Side-chain replacements in a nanobody against a glutaredoxin family protein

A phenylalanine on a target loop sits at the center of this site, with nanobody side chains gathered around it. The target is a glutaredoxin family protein from Mammaliicoccus. Every structure and binding outcome described here is computed rather than measured.

Target sequence: MKNVIIYTQDQCPPCQFVKQYFDQNEIDYTEKNIKNSKFKSELIDLDSFSTPTVLIDDKVFYQVDIESFNKALGITQ

Starting nanobody sequence: EVQLVESGGRLVRTGGSLRLSCAASGFTFSRALMGWFRQAPGKEREVVAAIRGSGGSATHASFVKGRFTISRDNAKNTVYLQMNSLKPEDTAVYYCAAAIPYSRNTKQLVDYWGQGTQVTVSS

Co-folded model of the target and the binder:
């Protein structure tokens, strides 16, 4: 079972796209919206200036890349 | 007063090199995530590179990997972008950016922006 976290912000269409991708693939994930300053600070500690930023176990994805997500999650599509 | 002042942007030929500097003041530089963004005419601002001050790693956008290197000098409160093998598509205004841990500004990830410095790469 993979630990999946997505850092988001309000009014973020790419964030919605990735969450839909997770939902369609039945991936459990934790959403951390940076409107909460704790989550903003966590994102800064990951060296990220962007949302969505996805964490799958200990690997950080700074861009939406479905092929890379599939590989990290063991999805063969 | 927080200030980020970029310098070093100029006209260079394709294949050339350029080093941008950003002098920072008015905040604790060593705690900030510092970075470079760029914006070409008619395009959205995009992240180029980021670097943490606490002995952190640097990250670079895939479109500049191997050509650009971000670095910082905490003694001088300065962040740099070394740009090598420049291409015409690198033509843009380059912006210095800072994000502060536990910032009261939670509507935006970037807390402070510089005014920008123009980089133009000719054929």
């Amino acid at each position: 079972m993979k630990n999946v976290i997505i850092y988001t912000q309000d009014q973020c269409p790419p964030c919605q796209f990735v969450k839909q991708y997770f939902d369609q693939n039945e991936i459990d994930y934790t959403e951390k919206n940076i409107k909460n300053s704790k989550f903003k600070s966590e994102l800064i500690d990951l060296d990220s200036f962007s949302t969505p930023t996805v964490l799958i176990d200990d690997k950080v994805f700074y861009q939406v890349d479905i092929e890379s997500f599939n590989k990290a999650l063991g999805i063969t599509q | 007063e927080v200030q980020l002042v970029e310098s070093g942007g100029r006209l260079v030929r394709t294949g050339g090199s350029l080093r941008l500097s950003c002098a920072a003041s008015g905040f604790t530089f060593s705690r900030a995530l510092m970075g470079w963004f760029r914006q070409a005419p008619g395009k959205e601002r995009e992240v180029v590179a980021a670097i943490r001050g606490s002995g952190g790693s640097a990250t670079h956008a895939s479109f500049v990997k191997g050509r650009f290197t971000i670095s910082r000098d905490n003694a001088k409160n300065t962040v740099y972008l070394q740009m090598n093998s420049l291409k015409p598509e690198d033509t843009a205004v380059y912006y210095c950016a800072a994000a502060i841990p536990y910032s009261r500004n939670t509507k935006q990830l970037v807390d402070y922006w510089g005014q920008g410095t123009q980089v133009t790469v000719s054929s």

Numbering runs sequentially along each chain, without an antibody scheme, which makes that phenylalanine the target's Phe49. The binder reaches it through its framework and its variable loops, CDR1, CDR2 and CDR3. Each round makes replacements in the running best, initially the starting nanobody, and is judged against it.

What follows from A50Y in CDR2 and T106P in CDR3, where the alanine touches target Phe49 and the threonine lies against target Lys35 and Ser37, hydrogen-bonding to the Lys35 backbone? The pair ranks lower. No reliable complex emerges. Tyrosine may crowd Phe49, or proline may distort the loop, but their effects cannot be separated.

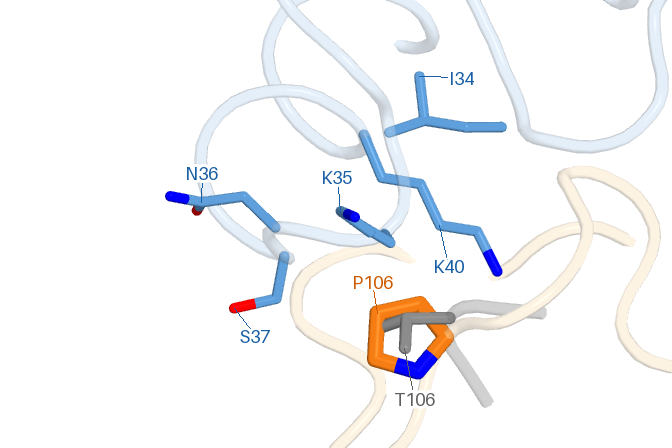
T106P is shown near target Lys35 and Ser37, with the old side chain gray, the new one orange and target residues blue. The close-ups each come from a single predicted structure, whose polar contacts are dashed; the text counts only contacts that most of the models share.

How does T106Q fare at that same threonine alongside M34Y, at a CDR1 methionine that only grazes target Phe49? The pair is predicted to be tolerated, with no clear gain, and is not kept. Tyr34 stays peripheral, and Gln106 loses the hydrogen bond, just brushing target Ile34 and Lys35. New contacts may compensate: binder Pro101 meets target Ile44, and binder Ser103 bonds to target Lys40.

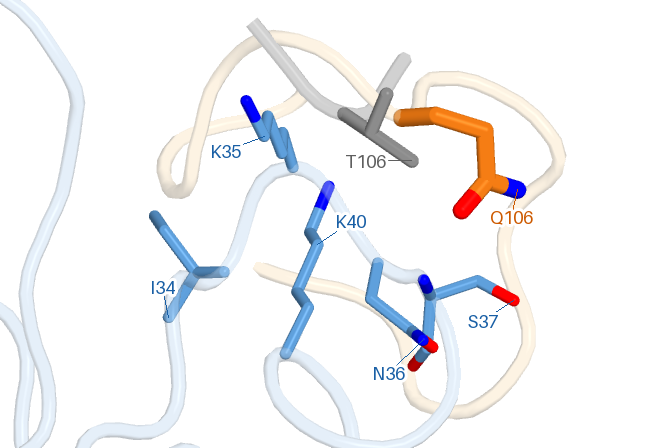
T106Q appears beside target Ile34, Lys35 and Ser37.

Binder Leu33 in CDR1 rests on target Ile44, Asp47 and Phe49, while Tyr102 in CDR3 meets target Ser41 through packing and a backbone hydrogen bond. What do L33V and Y102E do? They are expected to hurt. The model cannot place the binder reliably, perhaps because valine falls short of the hydrophobic patch or glutamate brings an unwelcome charge.

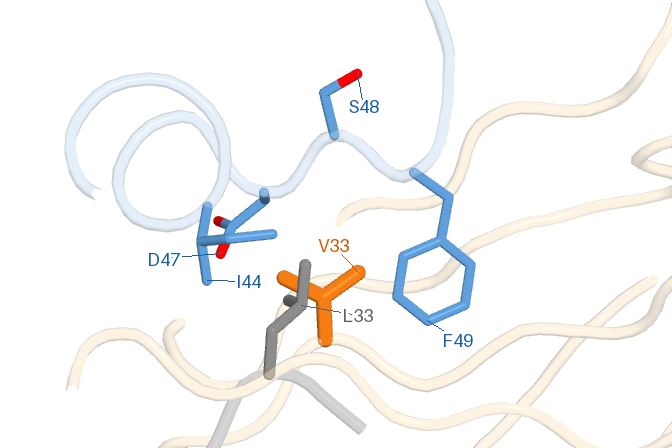
L33V is drawn with target Ile44, Asp47 and Phe49.

What about Y102F alone, which removes the hydroxyl from the ring beside target Ser41? It is predicted to be harmless, and the running best is unchanged. Phe102 preserves both the packing and the backbone bond, suggesting that the hydroxyl is dispensable. Binder Thr59 also gains a hydrogen bond to the backbone of target Asp47.

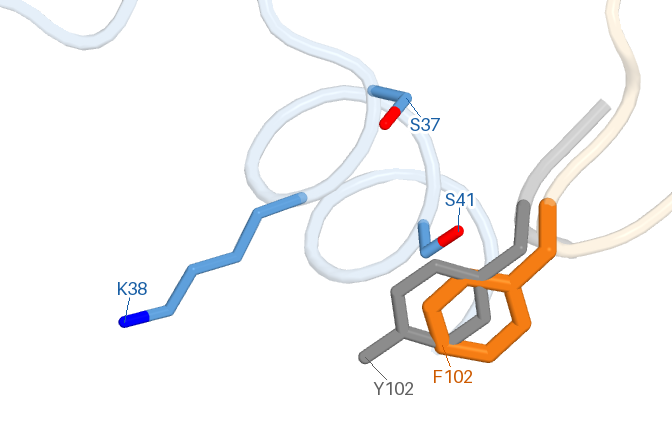
Y102F is shown beside target Ser37, Lys38 and Ser41.

Binder Arg52 in CDR2 bonds to the backbone of target Asp45 and touches Asp47. What if R52N accompanies L33F, at the leucine on target Ile44 and Phe49? This variant is less likely to bind, by the model, and has no dependable placement. Phenylalanine may be too bulky, or the shorter, neutral asparagine may suit the acidic patch poorly.

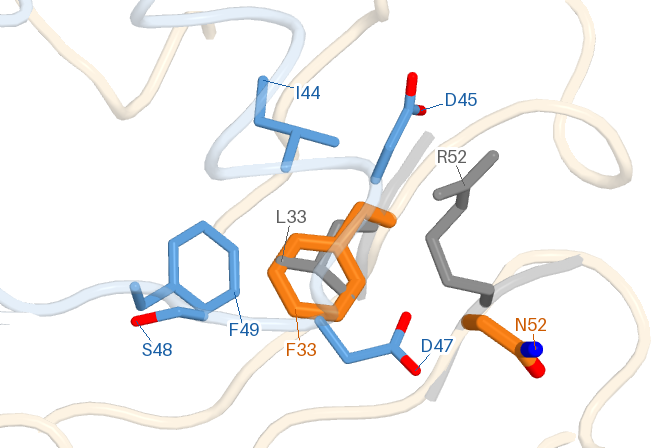
L33F and R52N appear with target Ile44, Asp45, Asp47 and Phe49.

What is the effect of N105L, at a CDR3 asparagine that makes a backbone hydrogen bond to target Lys40? The design ranks about level and is not kept. Leu105 finds no lasting contact, and binder Tyr102 loses its bond to target Ser41, while binder Thr59 gains one to the target's Asp47 backbone. The lost bonds seem either minor or offset.

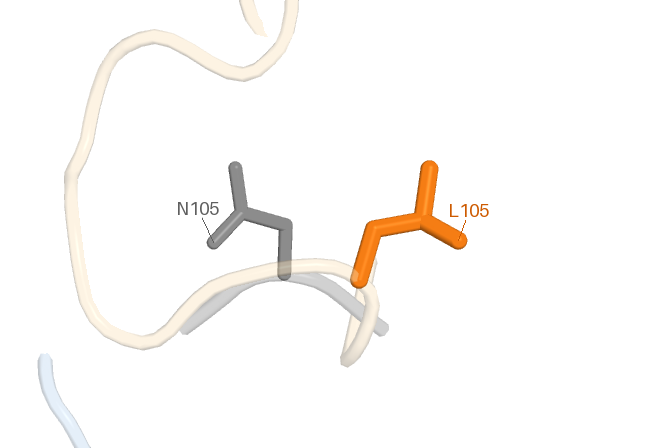
N105L is shown with no target residue near enough to draw.

How does N105Y at that asparagine combine with A99W, at a CDR3 alanine lying against target Ile44 and Phe49? The combination is predicted to be damaging, and no trustworthy complex forms. Since position 105 accepts leucine, crowding by tryptophan is a plausible cause, though tyrosine is not cleared.

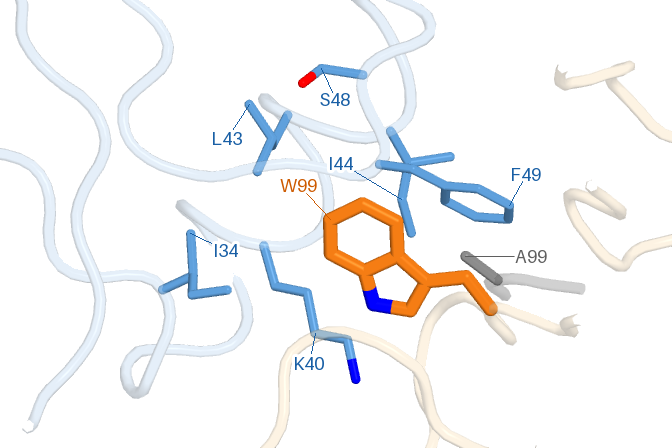
A99W is drawn among target Leu43, Ile44 and Phe49.

Binder Leu109 in CDR3 sits among target Lys40, Leu43, Phe49 and Ser50. What comes of L109M? It ranks far higher and becomes the running best. Met109 gives up Ser50 and reaches target Ile34, while binder Thr59 bonds to the target's Asp47 backbone. That bond also appears in neutral rounds, so the likelier explanation is that a flexible, unbranched side chain fits this hydrophobic pocket better.

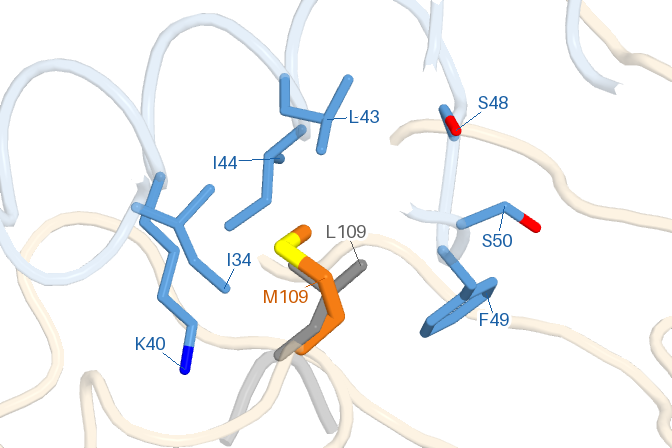
L109M appears among target Ile34, Lys40, Leu43 and Phe49.

Besides that bond, Thr59 in CDR2 touches target Tyr62, and Gln108 in CDR3 makes a backbone hydrogen bond to target Lys40. How do T59R and Q108E fare? They are predicted to be advantageous, and both join the running best. The contacts are unchanged and do not explain the gain. Charge may contribute, with arginine near the target's acidic Asp47 and glutamate near its basic Lys40.

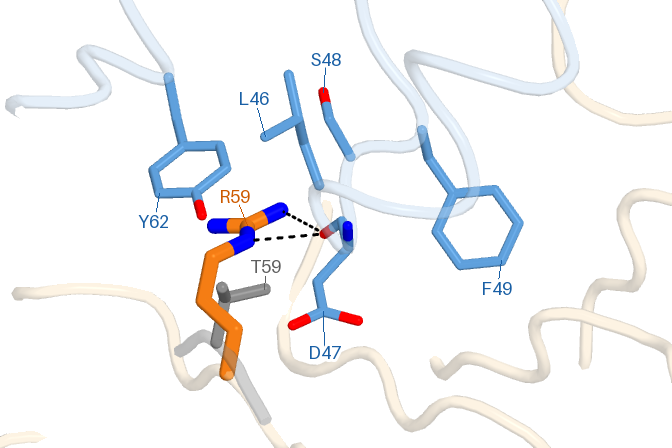
T59R is shown near target Asp47, Phe49 and Tyr62.

What happens with L33W and S103M, where the leucine now touches target Ile44, Asp47, Ser48 and Phe49, and the CDR3 serine skims target Ser37 and Lys40? The pair is predicted to be very harmful. Trp33 loses Ser48, and binder Arg52, Ser57 and Ala99 lose contacts with target Asp45, Asp47 and Ile44, respectively. The framework newly meets target Pro13, Pro14 and Ser50, suggesting that the large ring shifts the whole binder.

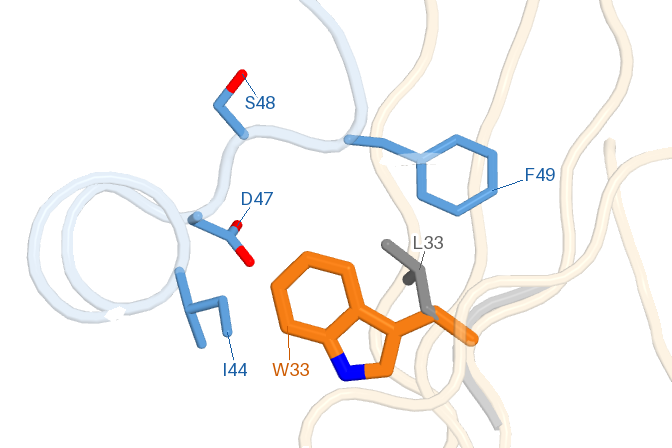
L33W appears near target Ile44 and Phe49, with the old binder superimposed on the new pose.

Binder Met109 touches target Ile34, Lys40, Leu43 and Phe49, with a backbone bond to Lys40. Where does M109I rank? It ranks lower. Ile109 keeps the bond but trades packing against Lys40 for target Ser50, and a new bond from binder Ser103 to Lys40 does not make up the difference. Shape appears to matter here beyond hydrophobicity.

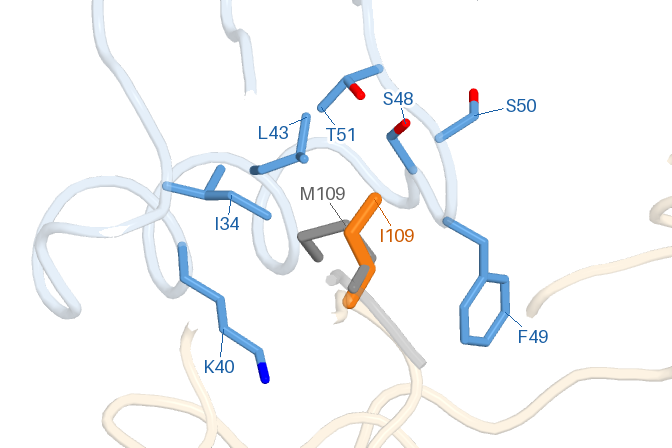
M109I is drawn with target Ile34, Lys40, Leu43 and Ser50.

What if M109I comes with R59T, at the arginine that touches target Tyr62 and bonds to the Asp47 backbone? This design ranks far lower. Thr59 keeps only Tyr62, and Ile109 packs against just target Leu43 and Phe49. The steeper fall than with M109I alone suggests that arginine serves better than threonine in this setting.

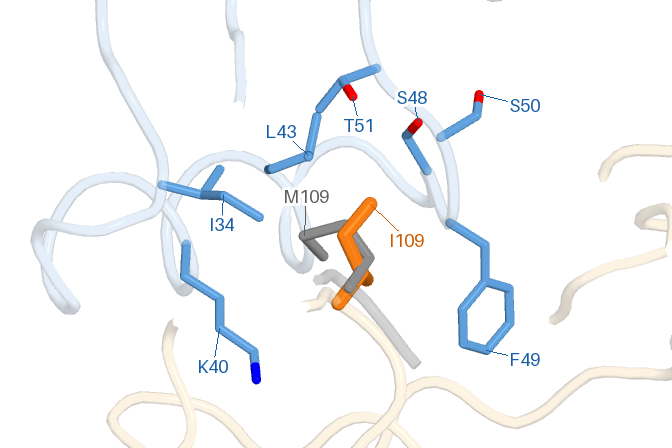
M109I is shown beside target Lys40, Leu43 and Phe49.

How does the model treat L33H with M109E, replacing two hydrophobic side chains that both touch target Phe49? It finds the design far less likely to bind and gives no reliable arrangement. Burying glutamate's charge is probably costly, although histidine may also fit poorly.

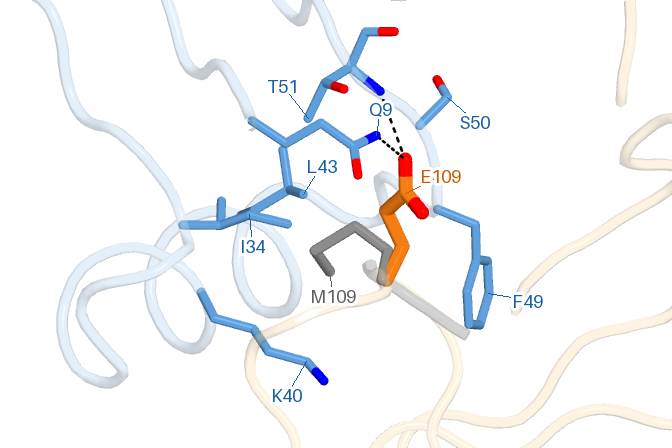
M109E appears among target Ile34, Leu43 and Phe49.

And what of L33Q with M109E, at the same leucine and methionine around target Phe49? These are expected to hurt greatly. Gln33 retains only target Ile44 and Phe49. Glu109 leaves target Ile34, Lys40 and Leu43 to hydrogen-bond with Gln9 and Thr51, and binder Ala97 loses Phe49. The new polar bonds apparently cannot repay the lost packing.

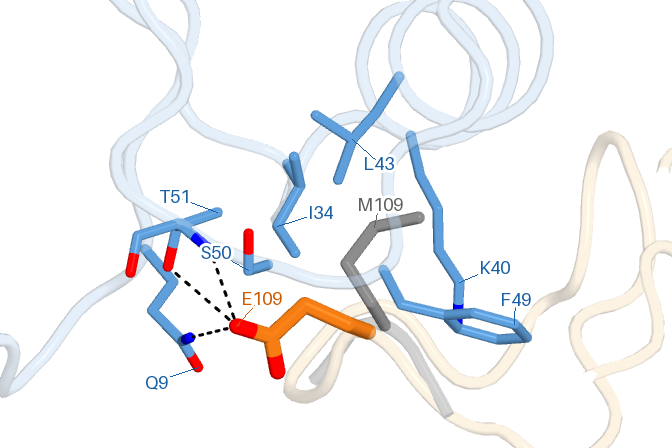
M109E is drawn with target Gln9, Phe49, Ser50 and Thr51.

What do L33M and R59K do, at the leucine on target Ile44 and Phe49 and the arginine spanning target Asp47 and Tyr62? They are predicted to be harmful. Met33 keeps all of leucine's partners, while Lys59 holds Tyr62 but loses the Asp47 backbone bond. That loss may matter, though a subtler misfit of methionine is also possible.

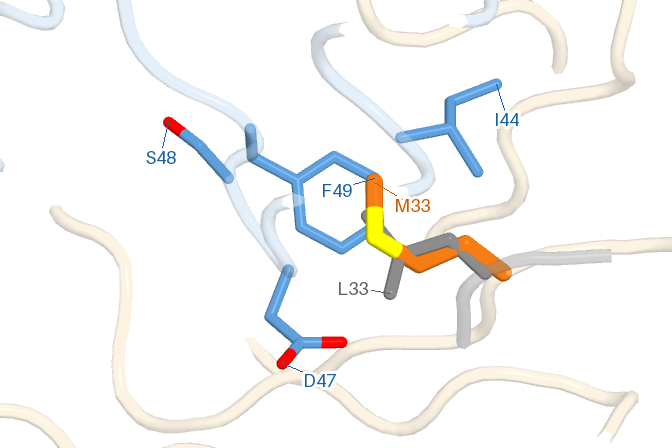
L33M is shown against target Ile44, Asp47, Ser48 and Phe49.

Binder Ala99 touches target Ile44 and Phe49, and binder Thr106 bonds to the target's Lys35 backbone. What results from A99I and T106L? The pair is predicted to be severely damaging. Ile99 keeps alanine's partners, but binder Leu33 and Pro101 lose Ile44, and binder Ser57 loses its bond to target Asp47. Leu106 touches target Lys35, Ser37 and Lys40 without a hydrogen bond. Added bulk at either position may push neighbors out of place.

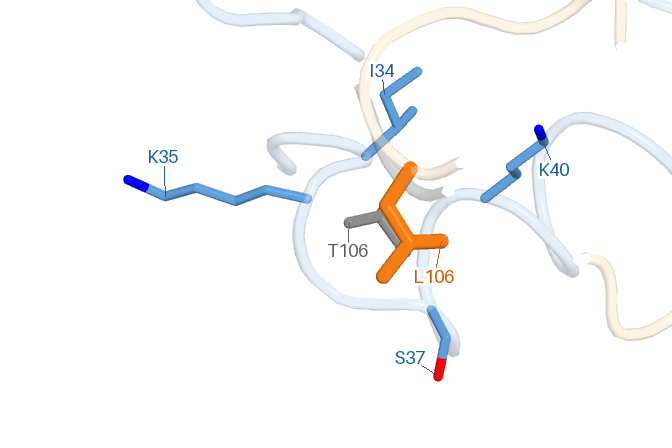
T106L appears beside target Lys35, Ser37 and Lys40.

What about M109L, at the methionine reaching target Ile34, together with D111G, at a CDR3 aspartate that forms a salt bridge with target Lys40? The design ranks far lower, with no convincing complex. Leucine has already ranked well below methionine here, so any added cost of removing the salt bridge is uncertain.

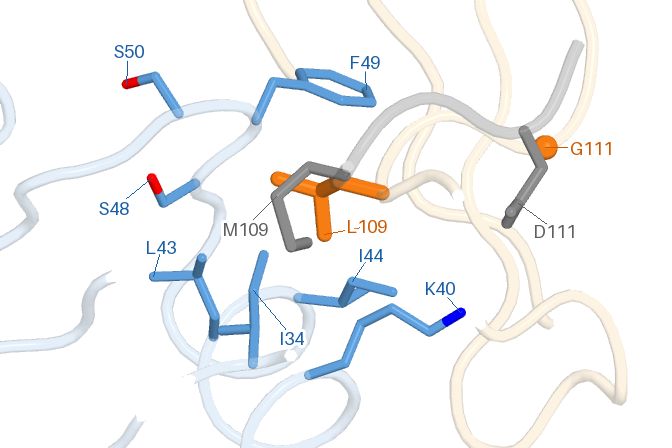
M109L and D111G are drawn with target Ile34, Lys40 and Phe49.

Binder Arg59 bonds to the target's Asp47 backbone and touches Tyr62, while Pro101 in CDR3 rests on target Ile44. How do R59V and P101Y fare? They are predicted to be helpful, and both enter the running best. Val59 loses the bond but packs against Asp47 and Tyr62. Tyr101 covers target Ser41, Ile44 and Asp45 and hydrogen-bonds to Asp45. This broader hold on the helix may explain the gain, but neither replacement is tested alone.

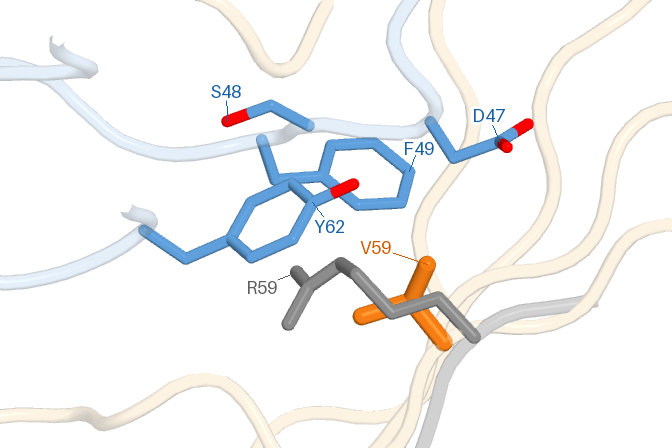
R59V is shown near target Asp47 and Tyr62.

That design is the overall best, ranking far higher than the start, with a confidently predicted interface. Relative to the start, it carries T59V, P101Y, Q108E and L109M.

Final nanobody sequence: EVQLVESGGRLVRTGGSLRLSCAASGFTFSRALMGWFRQAPGKEREVVAAIRGSGGSAVHASFVKGRFTISRDNAKNTVYLQMNSLKPEDTAVYYCAAAIYYSRNTKEMVDYWGQGTQVTVSS

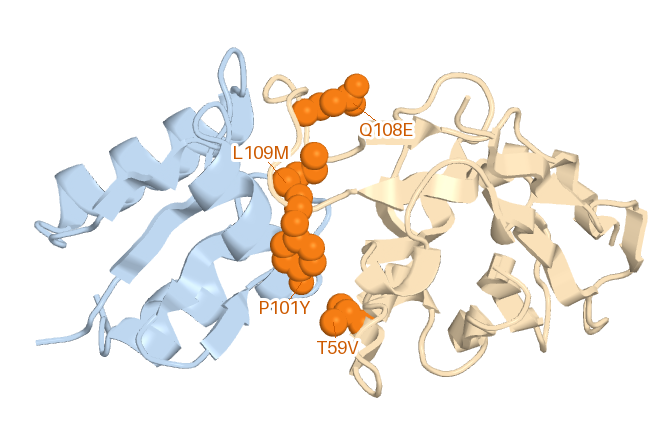
The whole final complex shows the target in pale blue and the binder in pale orange, with side chains that differ from the start as orange spheres.

The predictions favor a closely fitted hydrophobic enclosure for target Phe49, built from binder Leu33, Phe37, Met109 and Val110, with small alanines at 50, 97 and 99. The clearest preference is for methionine at 109, which reaches target Ile34 while staying against Lys40 and Leu43, and outranks both leucine and isoleucine. Leucine is the safest choice at 33, although every alternative there comes with a second replacement.

Around that core, the favored design matches the target's charges and polar groups. Binder Arg52 pairs with target Asp45 and Asp47, and binder Ser57 bonds to Asp47. Binder Asp111 pairs with target Lys40, which also takes backbone bonds from Glu108 and its CDR3 neighbors. Tyrosine at 101 together with valine at 59 is expected to help, while binder positions 34, 102, 105 and 106 allow some variation. The predictions argue against bulk at 50 or 99, aromatic or polar side chains at 33, a negative charge at 109, and removal of the charges at 52 and 111, with the caution that each of these warnings rests on paired replacements.